# Fitting a nanobody to the helices of ribosomal protein uL29

A lone tyrosine, set in a loop, stands out in an otherwise helical site on large ribosomal subunit protein uL29 from Berkelbacteria bacterium. This protein was the target for a nanobody (VHH) that was mutated step by step, each mutant being made from the running best and compared with it. Binding was never measured, and every structure and outcome described here came from a computational prediction.

Target sequence: MSQSNKFLTSIRKYDPKKLTEEIGKRNEAIRTLRFDLGFGTVSSLKDLRVARRELAQLKTVLKEKSLAETK

Starting nanobody: DVQLQASGGGSVQAGGSLRLSCVASQNIDSFSFMGWYRQVPGSQRERVALINSAGTELAGSVEGRFTISRDNAKNSIYLQMNNLKPEDSAVYYCRAVSSAAYWGQGTQVTVSS

The predicted pose of the binder on its target:
């Protein structure tokens, strides 16, 4: 949710623990949505695309915070 | 087991407003996201709006007219629908996704011209 700049701005305020929790939720959601698509629930396709994008963004921000900590 | 209770549907004239509510049986922060979907008989369910703790997303057809919000204390999400059009008429469903996908029962929205 949804627009890239707004989502990134929001999650950059999260600490690493919160980021890790949100990554876990996205992994769960992706598994659930893939299962739903197998049963023909096509409305899940757009939701799956959003979940995958957010997962990638969360992982990026977590890595950025990890690198900043080591500097 | 998660239960979602949707309410707030009804009949209005074009240009009118309605507010849908969905109450979850558990803390909504535990979900990856929640959202509103709508369906006209014979068609697939269409995503209207999504929300989580980090933000919202609206379908292009409703952007500028609908707003989605959440109230964690009440375990609820809301869909404020303004400037309603006849094409917004549908059954609206609340959804929550985590380790499983959950649907509420539908609430009918009917917009008369």
């Amino acid at each position: 949710m949804s627009q890239s700049n707004k989502f990134l701005t929001s999650i950059r305020k999260y600490d690493p623990k919160k980021l890790t929790e949100e990554i876990g939720k996205r992994n769960e959601a992706i598994r659930t949505l893939r299962f739903d698509l197998g049963f023909g629930t096509v409305s899940s396709l757009k939701d799956l695309r959003v979940a995958r994008r957010e997962l990638a963004q969360l992982k990026t921000v977590l890595k950025e915070k990890s690198l900043a900590e080591t500097k | 087991d998660v239960q979602l209770q949707a309410s707030g549907g009804g009949s209005v004239q074009a240009g009118g407003s309605l507010r849908l509510s969905c109450v979850a049986s558990q803390n909504i922060d535990s979900f990856s996201f929640m959202g509103w979907y709508r369906q006209v008989p014979g068609s697939q369910r269409e995503r209207v709006a999504l929300i989580n703790s980090a933000g919202t997303e609206l379908a292009g057809s409703v952007e500028g007219r609908f707003t989605i919000s959440r109230d964690n204390a009440k375990n609820s999400i809301y869909l404020q629908m303004n400037n309603l059009k006849p094409e917004d008429s549908a059954v609206y469903y609340c959804r929550a996704v985590s380790s499983a996908a959950y649907w509420g029962q539908g609430t009918q929205v009917t917009v008369s011209s």

Residues are numbered sequentially along each chain, without an antibody numbering scheme, and all mutations belong to the nanobody.

## 1. S30D/I51F

The first mutant combined S30D in CDR1 with I51F in CDR2 and was predicted to bind worse than the starting design. It added a negative charge to one loop and an aromatic ring to the other. Neither design could be placed on the target with confidence, so contacts could not explain the decline. Both mutations were dropped.

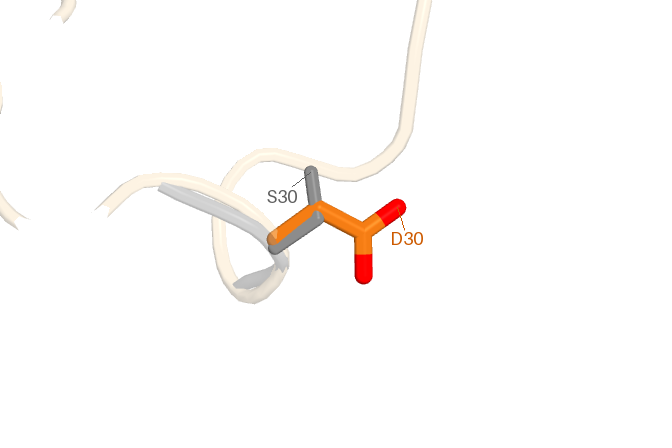
The S30D site, with the old binder laid onto the new pose, shows the old side chain in gray and the new one in orange; target residues, blue in close-ups, are too distant to appear. Throughout, dashed lines are the polar contacts of just the one model drawn; the text counts only contacts that most of the models share.

## 2. I51T

I51T left predicted affinity about the same. Threonine kept the branched shape of isoleucine at this CDR2 position while making it smaller and more polar, but the binding mode stayed uncertain. The starting design remained the running best.

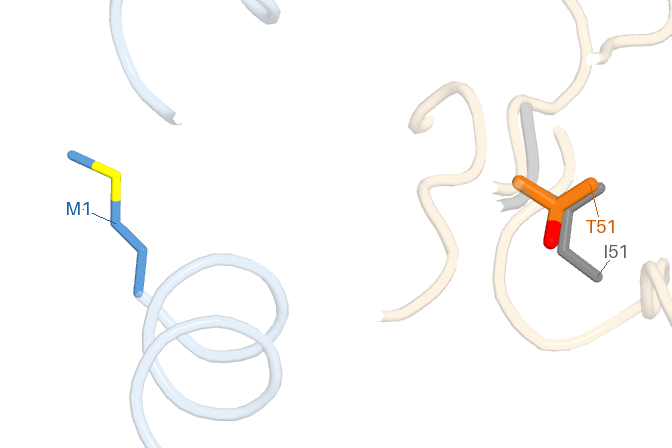
I51T is shown with target M1.

## 3. S32A/V97I

With S32A in CDR1 and V97I in CDR3, the modelled interface improved. The nanobody now took up a well-defined position, in which its A32 lay against target K25 and its I97 against target A29 and L33.

Both mutations made the binder more hydrophobic, one by removing a hydroxyl and the other by adding a carbon. That plausibly suited a helix presenting alanine, leucine and the aliphatic stem of a lysine, although this mutant alone could not divide the credit. The pair was carried forward.

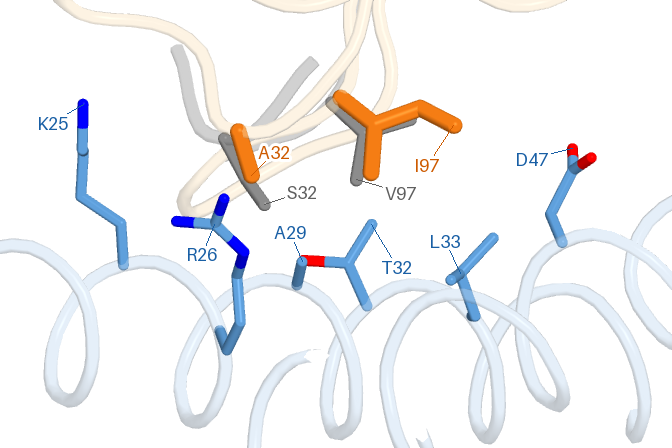
S32A and V97I are shown with target K25, R26, A29, T32, L33 and D47.

## 4. A54D

The CDR2 mutation A54D gave a far higher predicted affinity. Alanine had touched only target F7. Aspartate kept that contact, extended it to target S10, I11 and the loop tyrosine Y14, formed hydrogen bonds with S10 and Y14, and made a salt bridge with target R26.

A carboxylate is costly to remove from water unless polar partners await it, and here the hydroxyl groups and the arginine probably met that need. Target E22 placed a like charge close by, but any repulsion was apparently outweighed. A54D joined the running best.

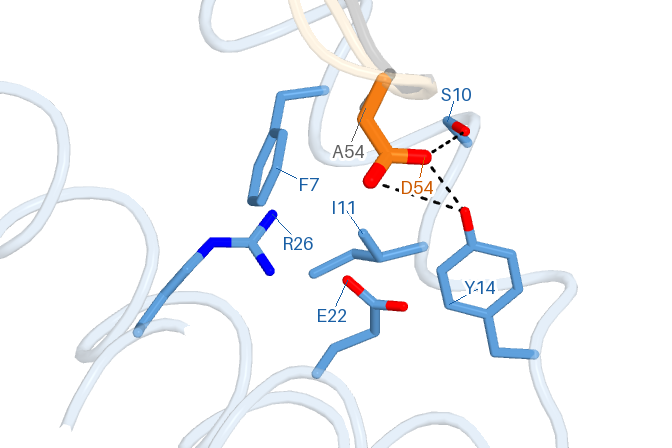
A54D is shown among target F7, S10, I11, Y14, E22 and R26.

## 5. N52P/S98E

N52P in CDR2, together with S98E in CDR3, was far inferior by the score. Binder N52 had been hydrogen-bonded to target E54, and binder S98 had made a backbone hydrogen bond with target T32. The mutant no longer had a reliable placement.

Proline lacks the amide side chain of asparagine and restricts the backbone, while glutamate may have brought unwelcome charge toward target E28. Either could have been responsible, and neither was kept.

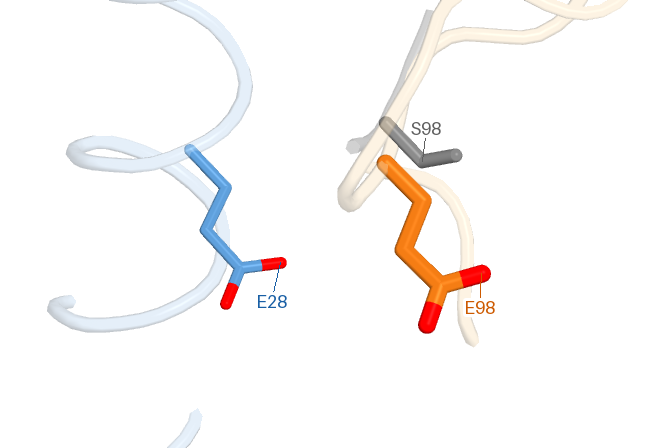
S98E is shown with target E28.

## 6. A32D

A32D was expected to make a much weaker binder. The CDR1 alanine had rested on target K25, and with aspartate there the model could not settle on a binding mode.

A neighbouring lysine might seem to invite an acid, but its charge lies at the end of a long hydrocarbon chain. The alanine probably used that nonpolar stretch, where a carboxylate would be poorly solvated and near target E28. Alanine was retained.

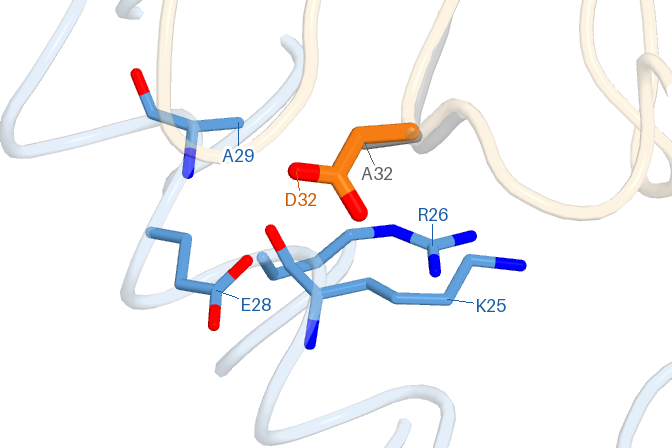
A32D, laid onto the earlier design's pose, is shown with target K25, R26, E28 and A29.

## 7. G55S

G55S in CDR2 was roughly level with the running best by the score. Glycine had made no consistent contact, whereas serine formed a hydrogen bond with target E54. The new bond may have done little more than replace those that both groups could make with water. The mutation was not adopted.

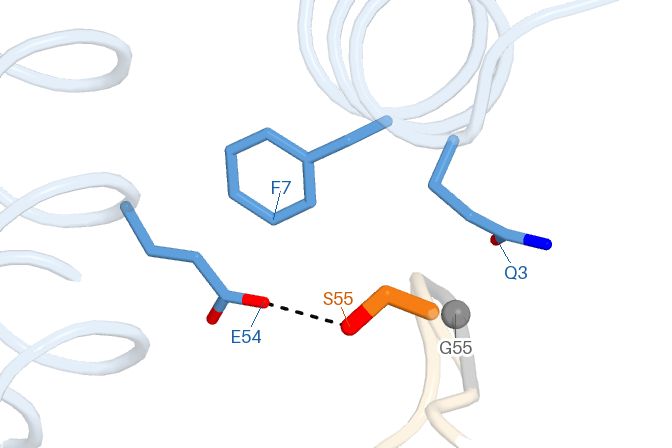
G55S is shown with target Q3, F7 and E54.

## 8. T56I/E57Y

The adjacent CDR2 mutations T56I/E57Y raised predicted affinity. Binder T56 had only grazed target Q3, and I56 made a backbone hydrogen bond with it. Binder E57 had lain against target V50 and formed a salt bridge with target R53. Y57 gave up that bridge, kept the V50 contact, and both packed against and hydrogen-bonded to target E54.

Tyrosine may have fitted better because it offered a ring to the valine and a donor to the glutamate, while removing a negative charge from an acidic neighbourhood. The share due to each mutation was unresolved, and both were carried forward.

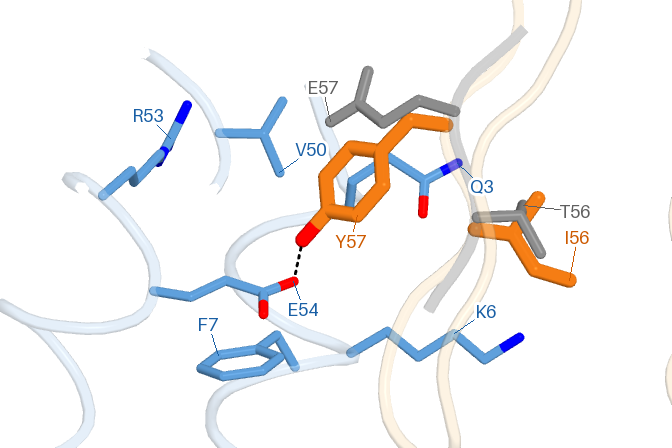
T56I and E57Y are shown with target Q3, K6, F7, V50, R53 and E54.

## 9. S99H/A100H

Introducing S99H/A100H into CDR3 made no appreciable difference to predicted binding. H99 preserved the backbone hydrogen bond with target T32 and added packing against target E28. H100 lost the backbone bond that alanine had made with T32 and scarcely reached that residue. The gain and loss may have cancelled, or both may have mattered little. The running best was unchanged.

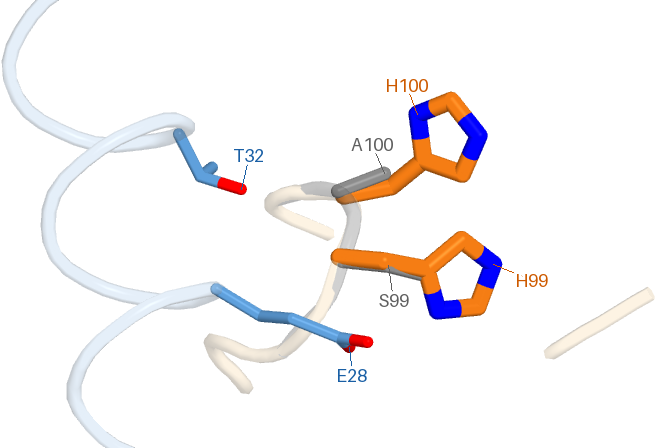
S99H and A100H are shown with target E28 and T32.

## 10. F33Y/A100I

The modelled interface deteriorated with F33Y in CDR1 and A100I in CDR3. Binder F33 had nestled among target R26, A29, V50, A51 and E54. Tyrosine gained a hydrogen bond to E54 but lost the contact with R26. Binder I100, meanwhile, exchanged the backbone bond with target T32 for a marginal contact.

The previous mutant had lost the same backbone bond without net harm, which suggested that the hydroxyl was ill suited to a partly nonpolar pocket. The bulk of isoleucine could not be excluded as the cause, however, and both mutations were discarded.

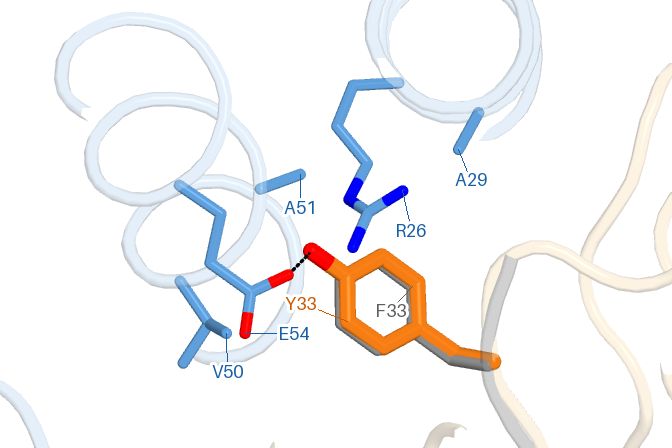
F33Y is shown with target R26, A29, V50, A51 and E54.

## 11. R95G

R95G, at the base of CDR3, was predicted to bind far worse. The arginine had formed salt bridges with target D36 and D47 and a hydrogen bond with target S44. Without it, no dependable complex emerged. Its long, positively charged side chain probably anchored the nanobody on this acidic patch, and glycine may also have loosened the loop. Arginine stayed.

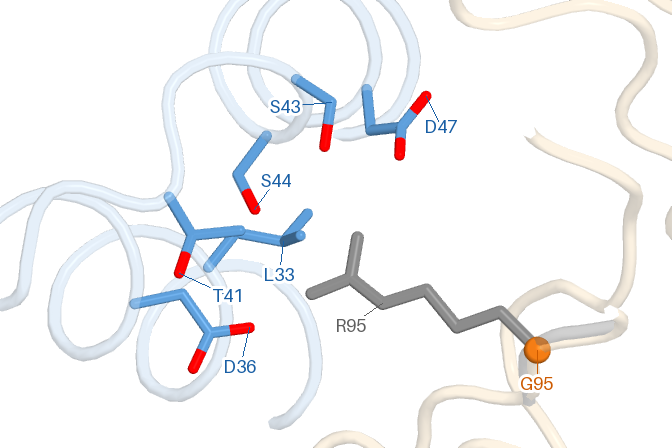
R95G, laid onto the earlier design's pose, is shown with target L33, D36, T41, S43, S44 and D47.

## 12. N52R

Predicted affinity was far lower for N52R in CDR2. Asparagine had donated a hydrogen bond to target E54. Arginine could in principle pair with that glutamate, yet the binding mode became uncertain, perhaps because the side chain was too long for the space or came too near target R26. Like the earlier mutant containing proline, this one was consistent with a need for a compact donor, and N52 was kept.

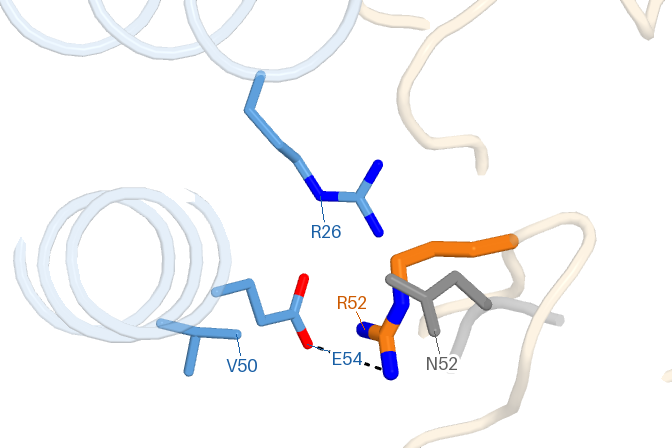
N52R is shown with target R26, V50 and E54.

## 13. I97V

The CDR3 reversion I97V was far inferior by the score. Valine still met target A29 and L33, as isoleucine had, and also touched T32. The larger change occurred at binder F33, which left target A29, V50 and A51 and lay against target L33 and D47 instead.

The extra carbon of isoleucine thus appeared to help hold the neighbouring ring in its pocket. This mutant isolated the value of I97, which had entered as half of a pair and now remained in place.

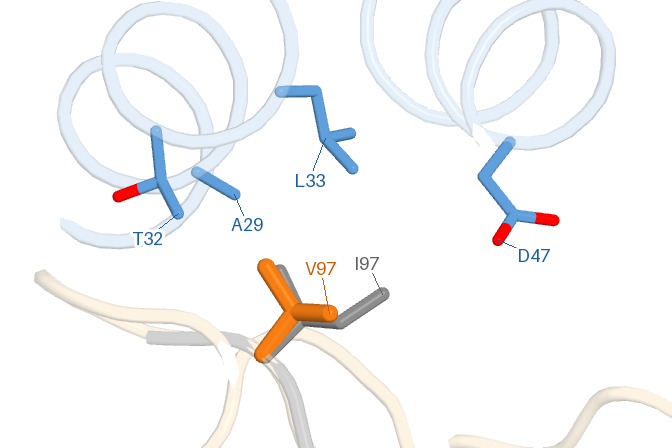
I97V is shown with target A29, T32, L33 and D47.

## 14. L50V

L50V in CDR2 made the modelled interface deteriorate sharply. Leucine had packed against target D47 and V50, whereas the shorter valine only brushed D47. Binder R47 gained a contact with target K46, but binder F33 again traded target A29, V50 and A51 for L33 and D47.

Shortening either aliphatic residue had produced the same shift, suggesting that binder L50 and I97 together kept the phenylalanine aligned with the target. Leucine was retained.

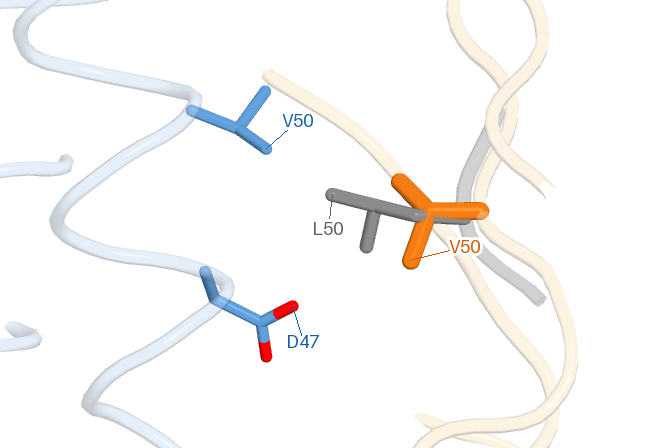
L50V is shown with target D47 and V50.

## 15. Y57W

Y57W was expected to be a weaker binder. Tryptophan maintained the CDR2 packing against target V50 and E54 and reached Q3, but the hydrogen bond to E54 disappeared. Binder D54 also lost its packing against target S10. The larger ring apparently could not compensate for a well-placed hydroxyl and a disturbed neighbour, so tyrosine stayed.

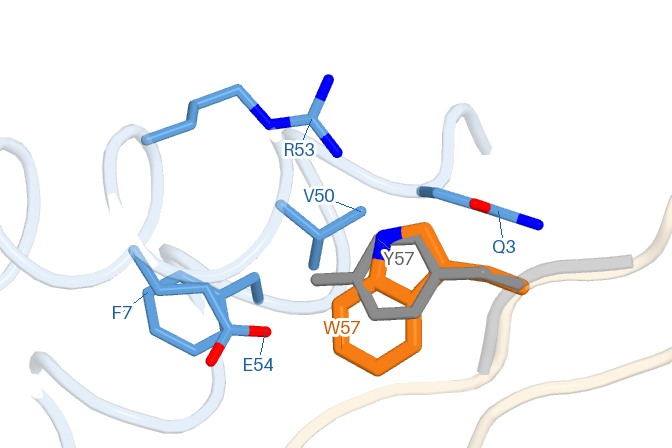
Y57W is shown with target Q3, F7, V50, R53 and E54.

## 16. A101S

A101S in CDR3 was predicted to bind better. Alanine had made only glancing contact with target T32 and D36. Serine formed a hydrogen bond with D36, and nearby binder S99 gained packing against target E28.

The hydroxyl added little bulk and engaged an aspartate already paired with binder R95, so it probably reinforced an existing polar network. A101S entered the running best.

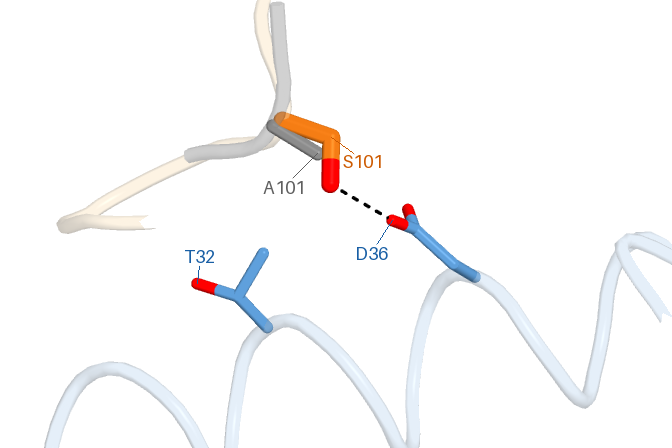
A101S is shown with target T32 and D36.

## 17. A32L/F33G

The CDR1 pair A32L/F33G gave a much lower predicted affinity. Binder A32 had contacted target K25, and binder F33 had occupied the pocket formed by target R26, A29, V50, A51 and E54. The mutant could not be positioned reliably. Loss of the ring was a likely cause, although crowding by leucine may have contributed. Both mutations were rejected.

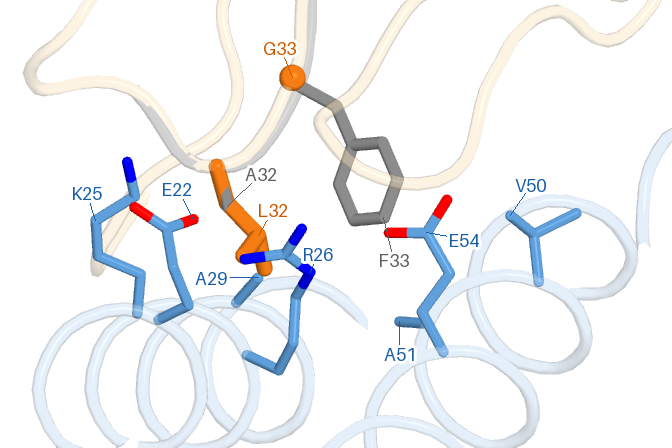
A32L and F33G, laid onto the earlier design's pose, are shown with target E22, K25, R26, A29, V50, A51 and E54.

## 18. A32W/S99L

A32W in CDR1, combined with S99L in CDR3, was predicted to bind far worse. L99 kept the contacts of serine with target E28 and T32. Where alanine had touched target K25, W32 spread over target R26, A29, L33, D47, V50 and A51 and hydrogen-bonded to E54. Binder F33 in turn lost target R26, A29 and V50.

The tryptophan seemed to have won its contacts by displacing the phenylalanine, although a cost from S99L could not be ruled out. Neither mutation was kept.

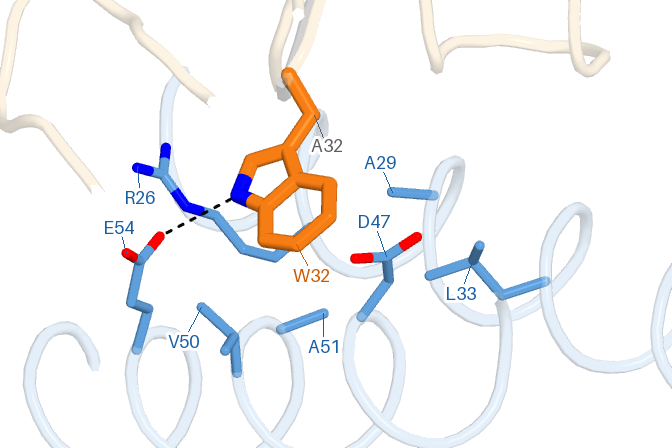
A32W is shown with target R26, A29, L33, D47, V50, A51 and E54.

## What the target wants from a binder

The best design overall was mutant 16, carrying S32A/A54D/T56I/E57Y/V97I/A101S. It had a confidently modelled interface and was predicted to bind far better than the start.

Final nanobody: DVQLQASGGGSVQAGGSLRLSCVASQNIDSFAFMGWYRQVPGSQRERVALINSDGIYLAGSVEGRFTISRDNAKNSIYLQMNNLKPEDSAVYYCRAISSASYWGQGTQVTVSS

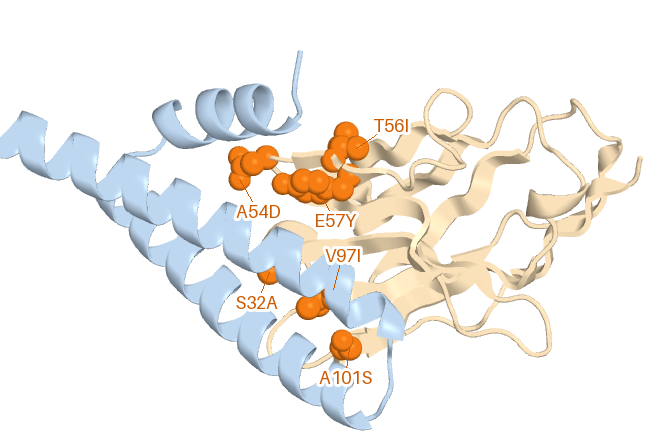
The final complex is shown with the target in pale blue, the binder in pale orange and the side chains that differ from the start as orange spheres.

The predictions favored a hydrophobic centre in which binder F33 sat against target A29, V50 and A51, supported by binder L50 and I97, with a small alanine at position 32. Around it they favored closely matched polar groups. Binder D54 met target S10, Y14 and R26; binder R95 bridged target D36 and D47, with binder S101 also bonding to D36; and binder N52 and Y57 supplied donors to target E54. Framework residues Y37 and R47 engaged target D47 as well, but were never varied.

The predictions disfavored shortening binder positions 50 or 97, removing the arginine at 95, and placing an acid at 32, arginine at 52 or tryptophan at 57. Bulk at 32 and replacements for F33 also fared poorly, though only tested in double mutants. Added contacts did not reliably raise predicted affinity, and every mutant that moved F33 out of its pocket was expected to be a much weaker binder.